Shaping a minibinder against a protein adenylyltransferase

The surface this minibinder covers on its target, a protein adenylyltransferase, is a mix of greasy and charged. A helix displays leucines, an isoleucine and a valine, several acidic side chains lie nearby, and a stretch containing serines completes the site. Every structure and binding effect described here is computed, with nothing measured in a lab.

The target: MKVNKEHLFKKIISLIKKHGVKKVAIFGSYARGEEKPKSDIDILVEFSERKSLLDIVGIEQELSDALGMKVDLLTEKSISPYLIGRIKKEMKVIYE

The 82-residue starting binder: NEKVKIFKKLLKHGMRKYGYGDMPKKELLKKVDFVGDKLIEEYAKGVDPVIFLMEALGISEDDAESLFAELKDYVEEIVKEQ

The predicted pose of the binder on its target:
Amino acid sequence: MKVNKEHLFKKIISLIKKHGVKKVAIFGSYARGEEKPKSDIDILVEFSERKSLLDIVGIEQELSDALGMKVDLLTEKSISPYLIGRIKKEMKVIYE
Amino acid sequence: NEKVKIFKKLLKHGMRKYGYGDMPKKELLKKVDFVGDKLIEEYAKGVDPVIFLMEALGISEDDAESLFAELKDYVEEIVKEQ
């Protein structure tokens, strides 16, 4: 079954905006068009203000529950220079 | 166990924050499982969790203190249920 990616991305934006975000991007299989029905969705977020680890896990779980999907939420501080370069080449900014 | 699941998610994000952000996802998850299980075991024996995290992860005392502050409630509840 093909997921309507534009609808999915809009739902992600609507769910995450309340937490104060500057930028939201999709990377990984969903950005490359290689996703399968059970694929995680990989999200890179830049929050407007600092978030605790408990906050980040809570937001990740909220997204997962609402979307019915496995979500892997990364922040810029959790990304090495190596991964940043790879992510930025493939990522799709969905909110800025 | 839901508490263990959340604890390991917290540990995963904490490890990414404090120097493991370049570790491949599969490798990271294996280390999270190992370090997480060992932290619970050593905490139950009375080992200082800050010292454990410093040694197991190679992170500073300040970072280990910050990380354990996020994990503490879950570690205590998990050990209490054993």

What happens with H13V/D22N, which puts valine in the binder's first helix and removes a negative charge from the following loop? This candidate is expected to be a weaker binder than the start. Neither can be placed reliably on the target, so contacts cannot explain the difference.

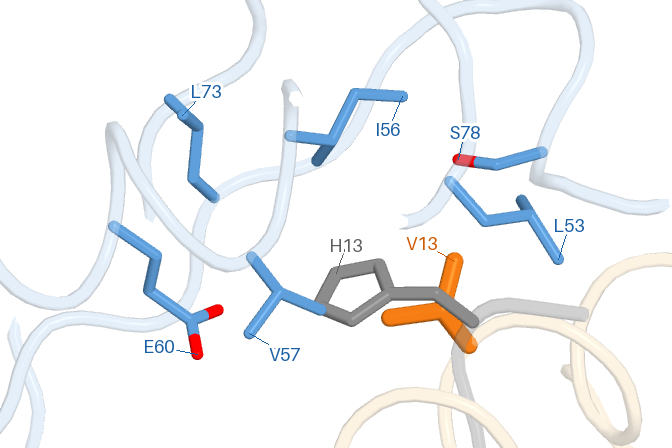
H13V near target I56, V57 and E60, with the old side chain gray, the new one orange and target residues blue. Each close-up shows one of several predicted models, with close polar atoms joined by dashes; the text follows the consensus of the predictions, so the two can differ.

How about R16E, a charge reversal in the first helix? It too is expected to bind more weakly than the start. The binding geometry is uncertain before and after, though glutamate may be a poor match for an acidic site.

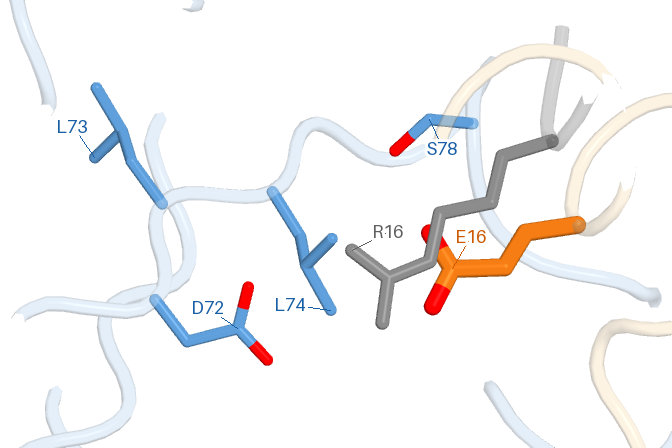
R16E beside target D72, L74 and S78.

And a neutral residue at the same spot, R16V? The prediction is again a weaker binder than the start. There are no dependable contacts to read, but the two replacements together suggest that arginine offers something useful.

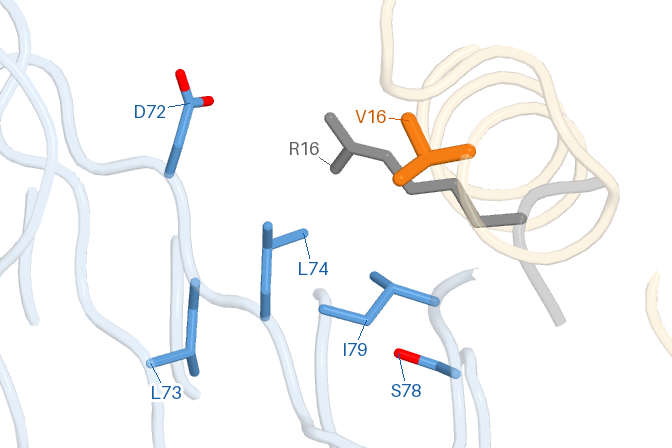
R16V with target D72, L74, S78 and I79.

What does Y74F do in the fourth helix? It gives an expected stronger binder and becomes the best design so far. The model now settles on a definite arrangement, with binder F74 against target L54. Phenylalanine is tyrosine without the hydroxyl, and a wholly nonpolar ring probably suits that leucine better.

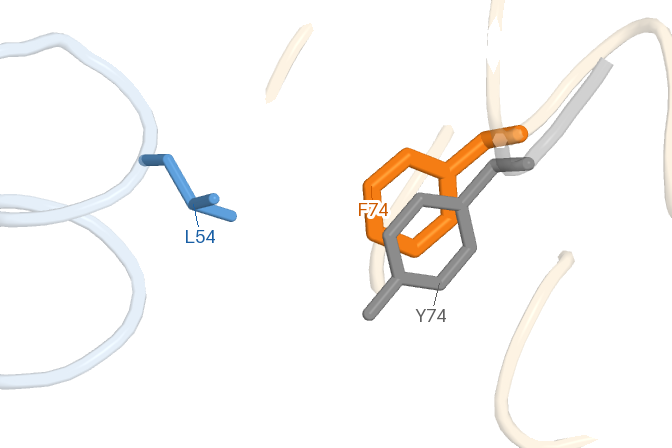
Y74F next to target L54.

With Y74F carried forward, what comes of I6T in the first helix? A weaker binder is expected. Binder I6 only grazes target V57, yet with threonine the placement becomes uncertain. The smaller, more polar side chain may weaken that contact or the helix itself.

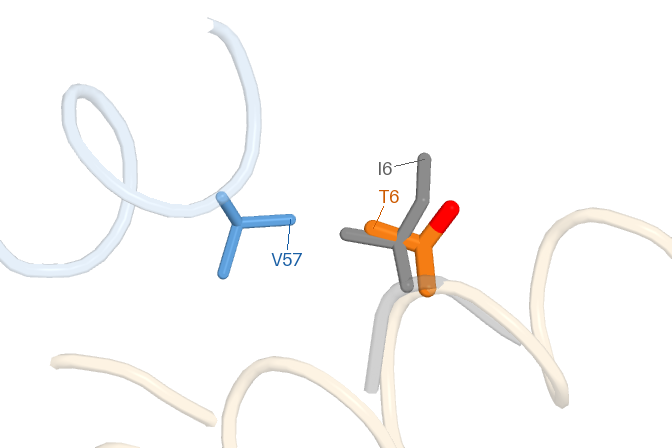
I6T next to target V57.

How does K12Y/E70I fare, with swaps in the first and fourth helices? It is expected to be a weaker binder than the best design so far. Binder K12 forms salt bridges with target E60 and D72, whereas tyrosine lies against D72 and hydrogen-bonds to it. Binder I70 keeps the glutamate's contact with target L53.

Elsewhere, binder K9 trades a hydrogen bond to target Q61 for a salt bridge to E60, and binder K25 gains packing against target D72. Binder R16 loses its bridge to D72, and binder L10 loses contact with target L53. Poorer charge pairing is a plausible cost, but the swaps cannot be judged separately.

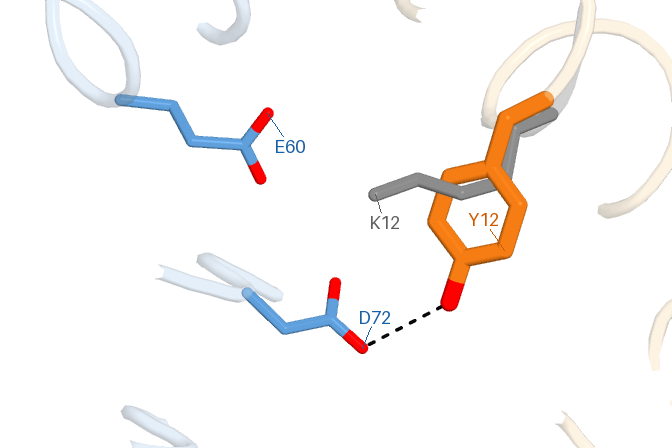
K12Y with target E60 and D72.

What about K17H/K25Y, which replaces lysines in the first and second helices? This candidate is expected to be a much weaker binder. Binder K17 just brushes target S78, while binder K25 forms salt bridges with target D40, D42 and D72. Tyrosine cannot balance that acidic cluster, which may be why the model finds no reliable fit for the pair.

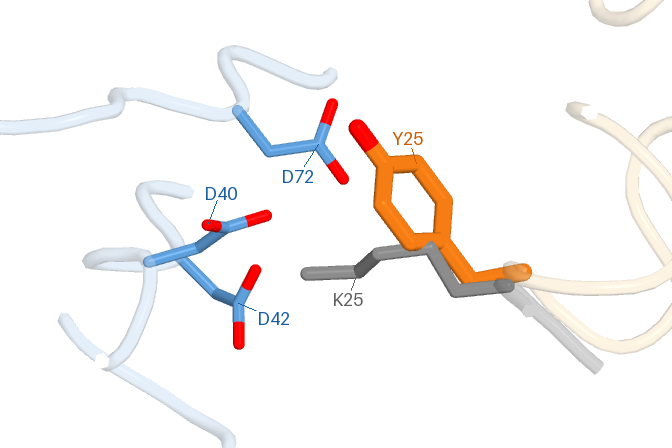
K25Y facing target D40, D42 and D72.

Where does D22A/E70R lead? The expectation is a much weaker binder. Beforehand, binder D22 in the loop hydrogen-bonds to target S80, and binder E70 rests against target L53. Afterward, the arrangement is unclear. Alanine's side chain cannot make that hydrogen bond, and arginine reverses a charge, so either could contribute.

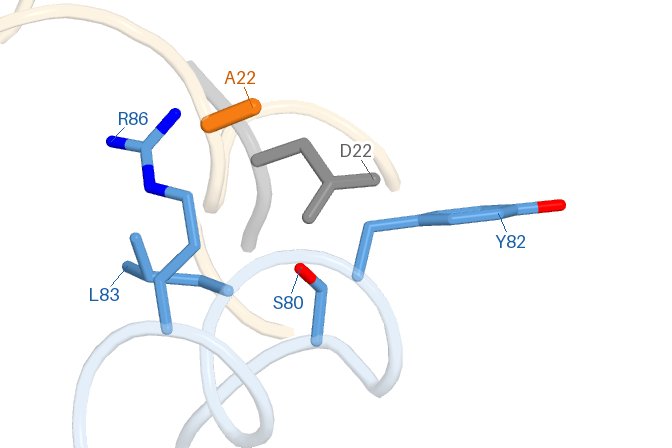
D22A near target S80, Y82 and L83.

What if R16E/F74M changes both the first and fourth helices? Much weaker binding is predicted. Binder R16 pairs with target D72 and lies against target L74, while binder F74 meets target L54. The candidate has no trustworthy placement. Glutamate would likely repel the aspartate, and flexible methionine may replace the ring poorly, though their shares are unknown.

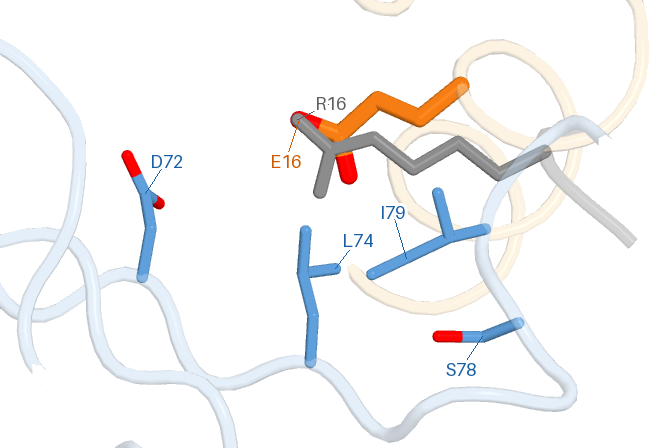
R16E among target D72, L74, S78 and I79.

How does the first helix take K9Q/G14R? The result is expected to be a much weaker binder. Binder K9 lies along target V57 and hydrogen-bonds to Q61, and binder G14 sits just within reach of target L53. With both swapped, the docking is unresolved. Arginine may crowd a space that fits glycine, or the lysine may be missed.

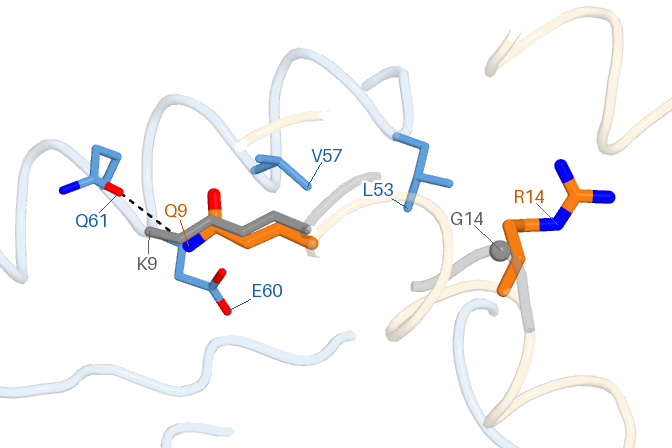
K9Q/G14R with target L53, V57, E60 and Q61.

And K5R/K17I, in that same helix? This candidate is expected to be a much stronger binder, and both swaps join Y74F in the best design so far. The lysines only skim target Q61 and S78. Now binder R5 hydrogen-bonds to Q61, and binder I17 nestles against target K77 and S78. Arginine offers more hydrogen-bond donors, and isoleucine removes a positive charge beside a target lysine, so either or both may help.

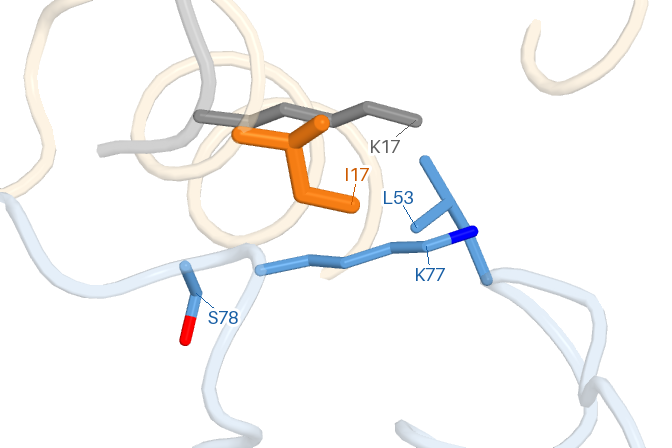
K17I beside target L53, K77 and S78.

What follows from H13I on this new background? A much weaker binder is expected. Binder H13 sits against target I56 and V57 while hydrogen-bonding to E60. Isoleucine could supply only the greasy half of that role, which may explain why the complex is no longer well defined.

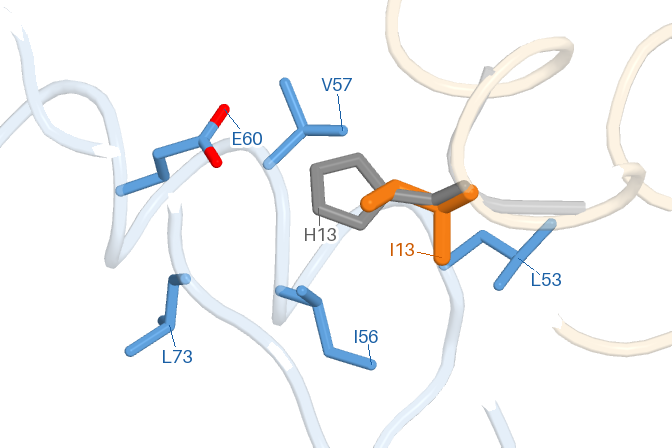
H13I laid onto the earlier design's pose, with target I56, V57 and E60.

What does E70R do alone? It is expected to make the binder much weaker, even without D22A. Binder E70 contacts target L53, and the arginine version cannot be positioned with confidence. Added bulk or the reversed charge may be responsible, but that contact alone does not explain so large an effect.

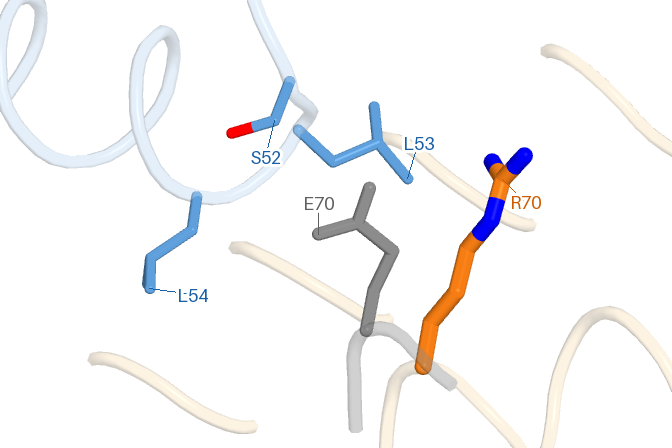
E70R near target S52, L53 and L54.

How about K25E/L67N, in the second and fourth helices? The prediction is a much weaker binder. Binder K25 bridges to target D40 and D72 in the best design so far, and binder L67 lightly meets target L53. The candidate's placement is uncertain. Repulsion between acids is a likely factor, although losing the leucine could also matter.

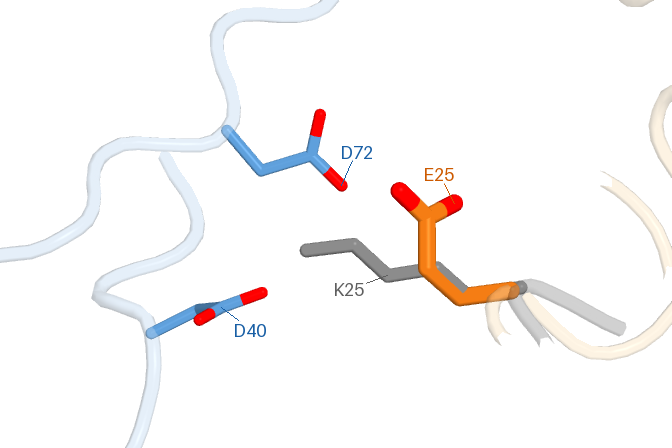
K25E laid onto the earlier design's pose, with target D40 and D72.

What comes of L10M in the first helix? This one is expected to be a stronger binder, and the swap is carried into the best design so far. Both side chains press against target L53, L54 and V57, so the contacts show no clear reason. Longer, unbranched methionine may simply mold to the patch more closely.

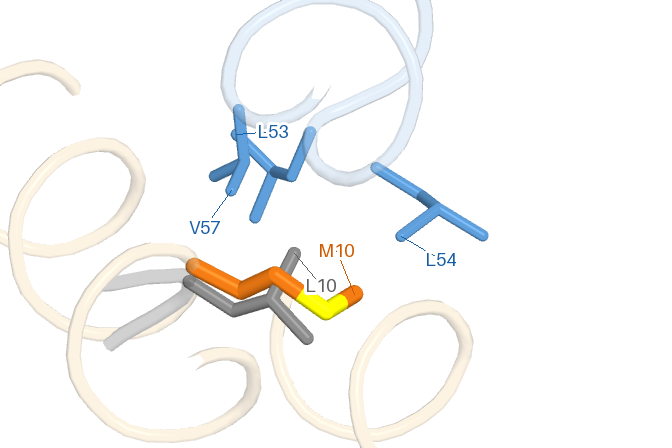
L10M against target L53, L54 and V57.

What happens when D22E/E70T lengthens one acid and replaces another? Binding is expected to be much weaker. Binder D22 touches target S80 and L83, while glutamate keeps S80, adds a hydrogen bond to it and loses L83. Binder E70 fits against target S52 and L53 and hydrogen-bonds to the L53 backbone, whereas shorter threonine hardly reaches L53. Binder I17 also loses contact with target K77. These losses seem to outweigh the new bond.

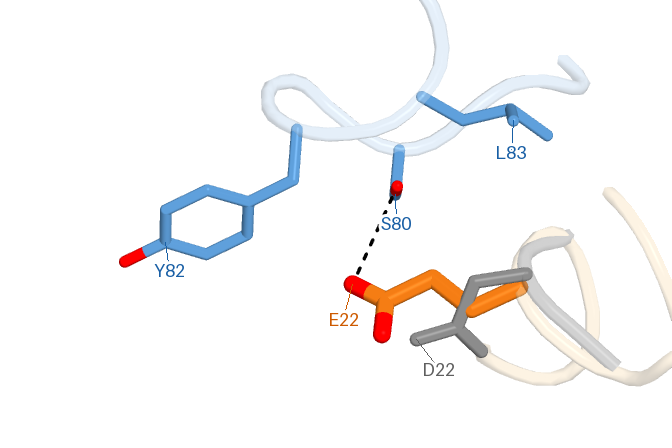
D22E with target S80, Y82 and L83.

And removing a side chain altogether, with R16G? The candidate is expected to be a much weaker binder. Binder R16 forms a salt bridge with target D72 and lies across target L74 and S78. Glycine makes only glancing contact with target K77 and S78, and binder K12 loses its bridge to target E60. As with the glutamate and valine versions, the likely trouble is losing a long, positive side chain.

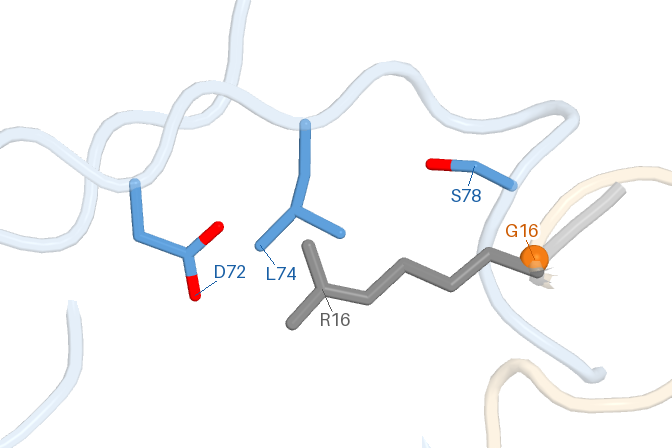
R16G beside target D72, L74 and S78.

The best design overall is K5R/L10M/K17I/Y74F, expected to be a much stronger binder than the start, with a confidently modelled interface.

Its sequence: NEKVRIFKKMLKHGMRIYGYGDMPKKELLKKVDFVGDKLIEEYAKGVDPVIFLMEALGISEDDAESLFAELKDFVEEIVKEQ

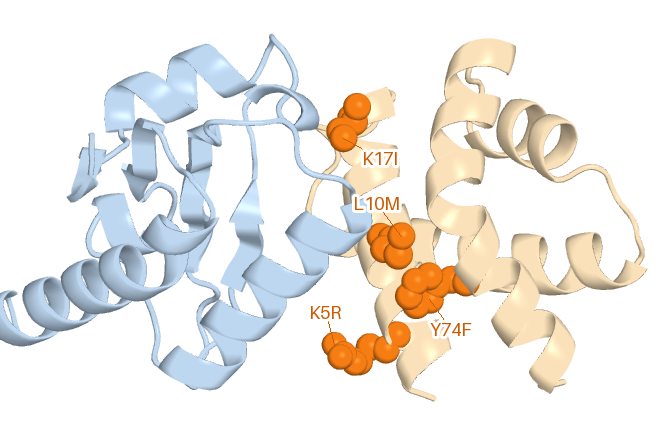
The whole final complex, with the target pale blue, the binder pale orange and side chains that differ from the start as orange spheres.

So what does this target want? The predictions favor nonpolar side chains over target L53, L54 and V57, with methionine at binder position 10 and phenylalanine at 74, and isoleucine over threonine at 6. They favor long, positive side chains, binder K12, R16 and K25, facing the target acids D40, D42, E60 and D72. The evidence is clearest for R16, since those lysines change only alongside other swaps.

The predictions also favor residues that combine packing with a hydrogen bond: binder H13 reaching target E60, and binder E70 reaching the backbone of target L53. Binder R5 and I17 are favored as a pair, while binder K9 and D22 are retained on less direct evidence. The changes to avoid are acidic or neutral replacements facing the target's acids, purely greasy residues at binder position 13, and arginine at binder position 70.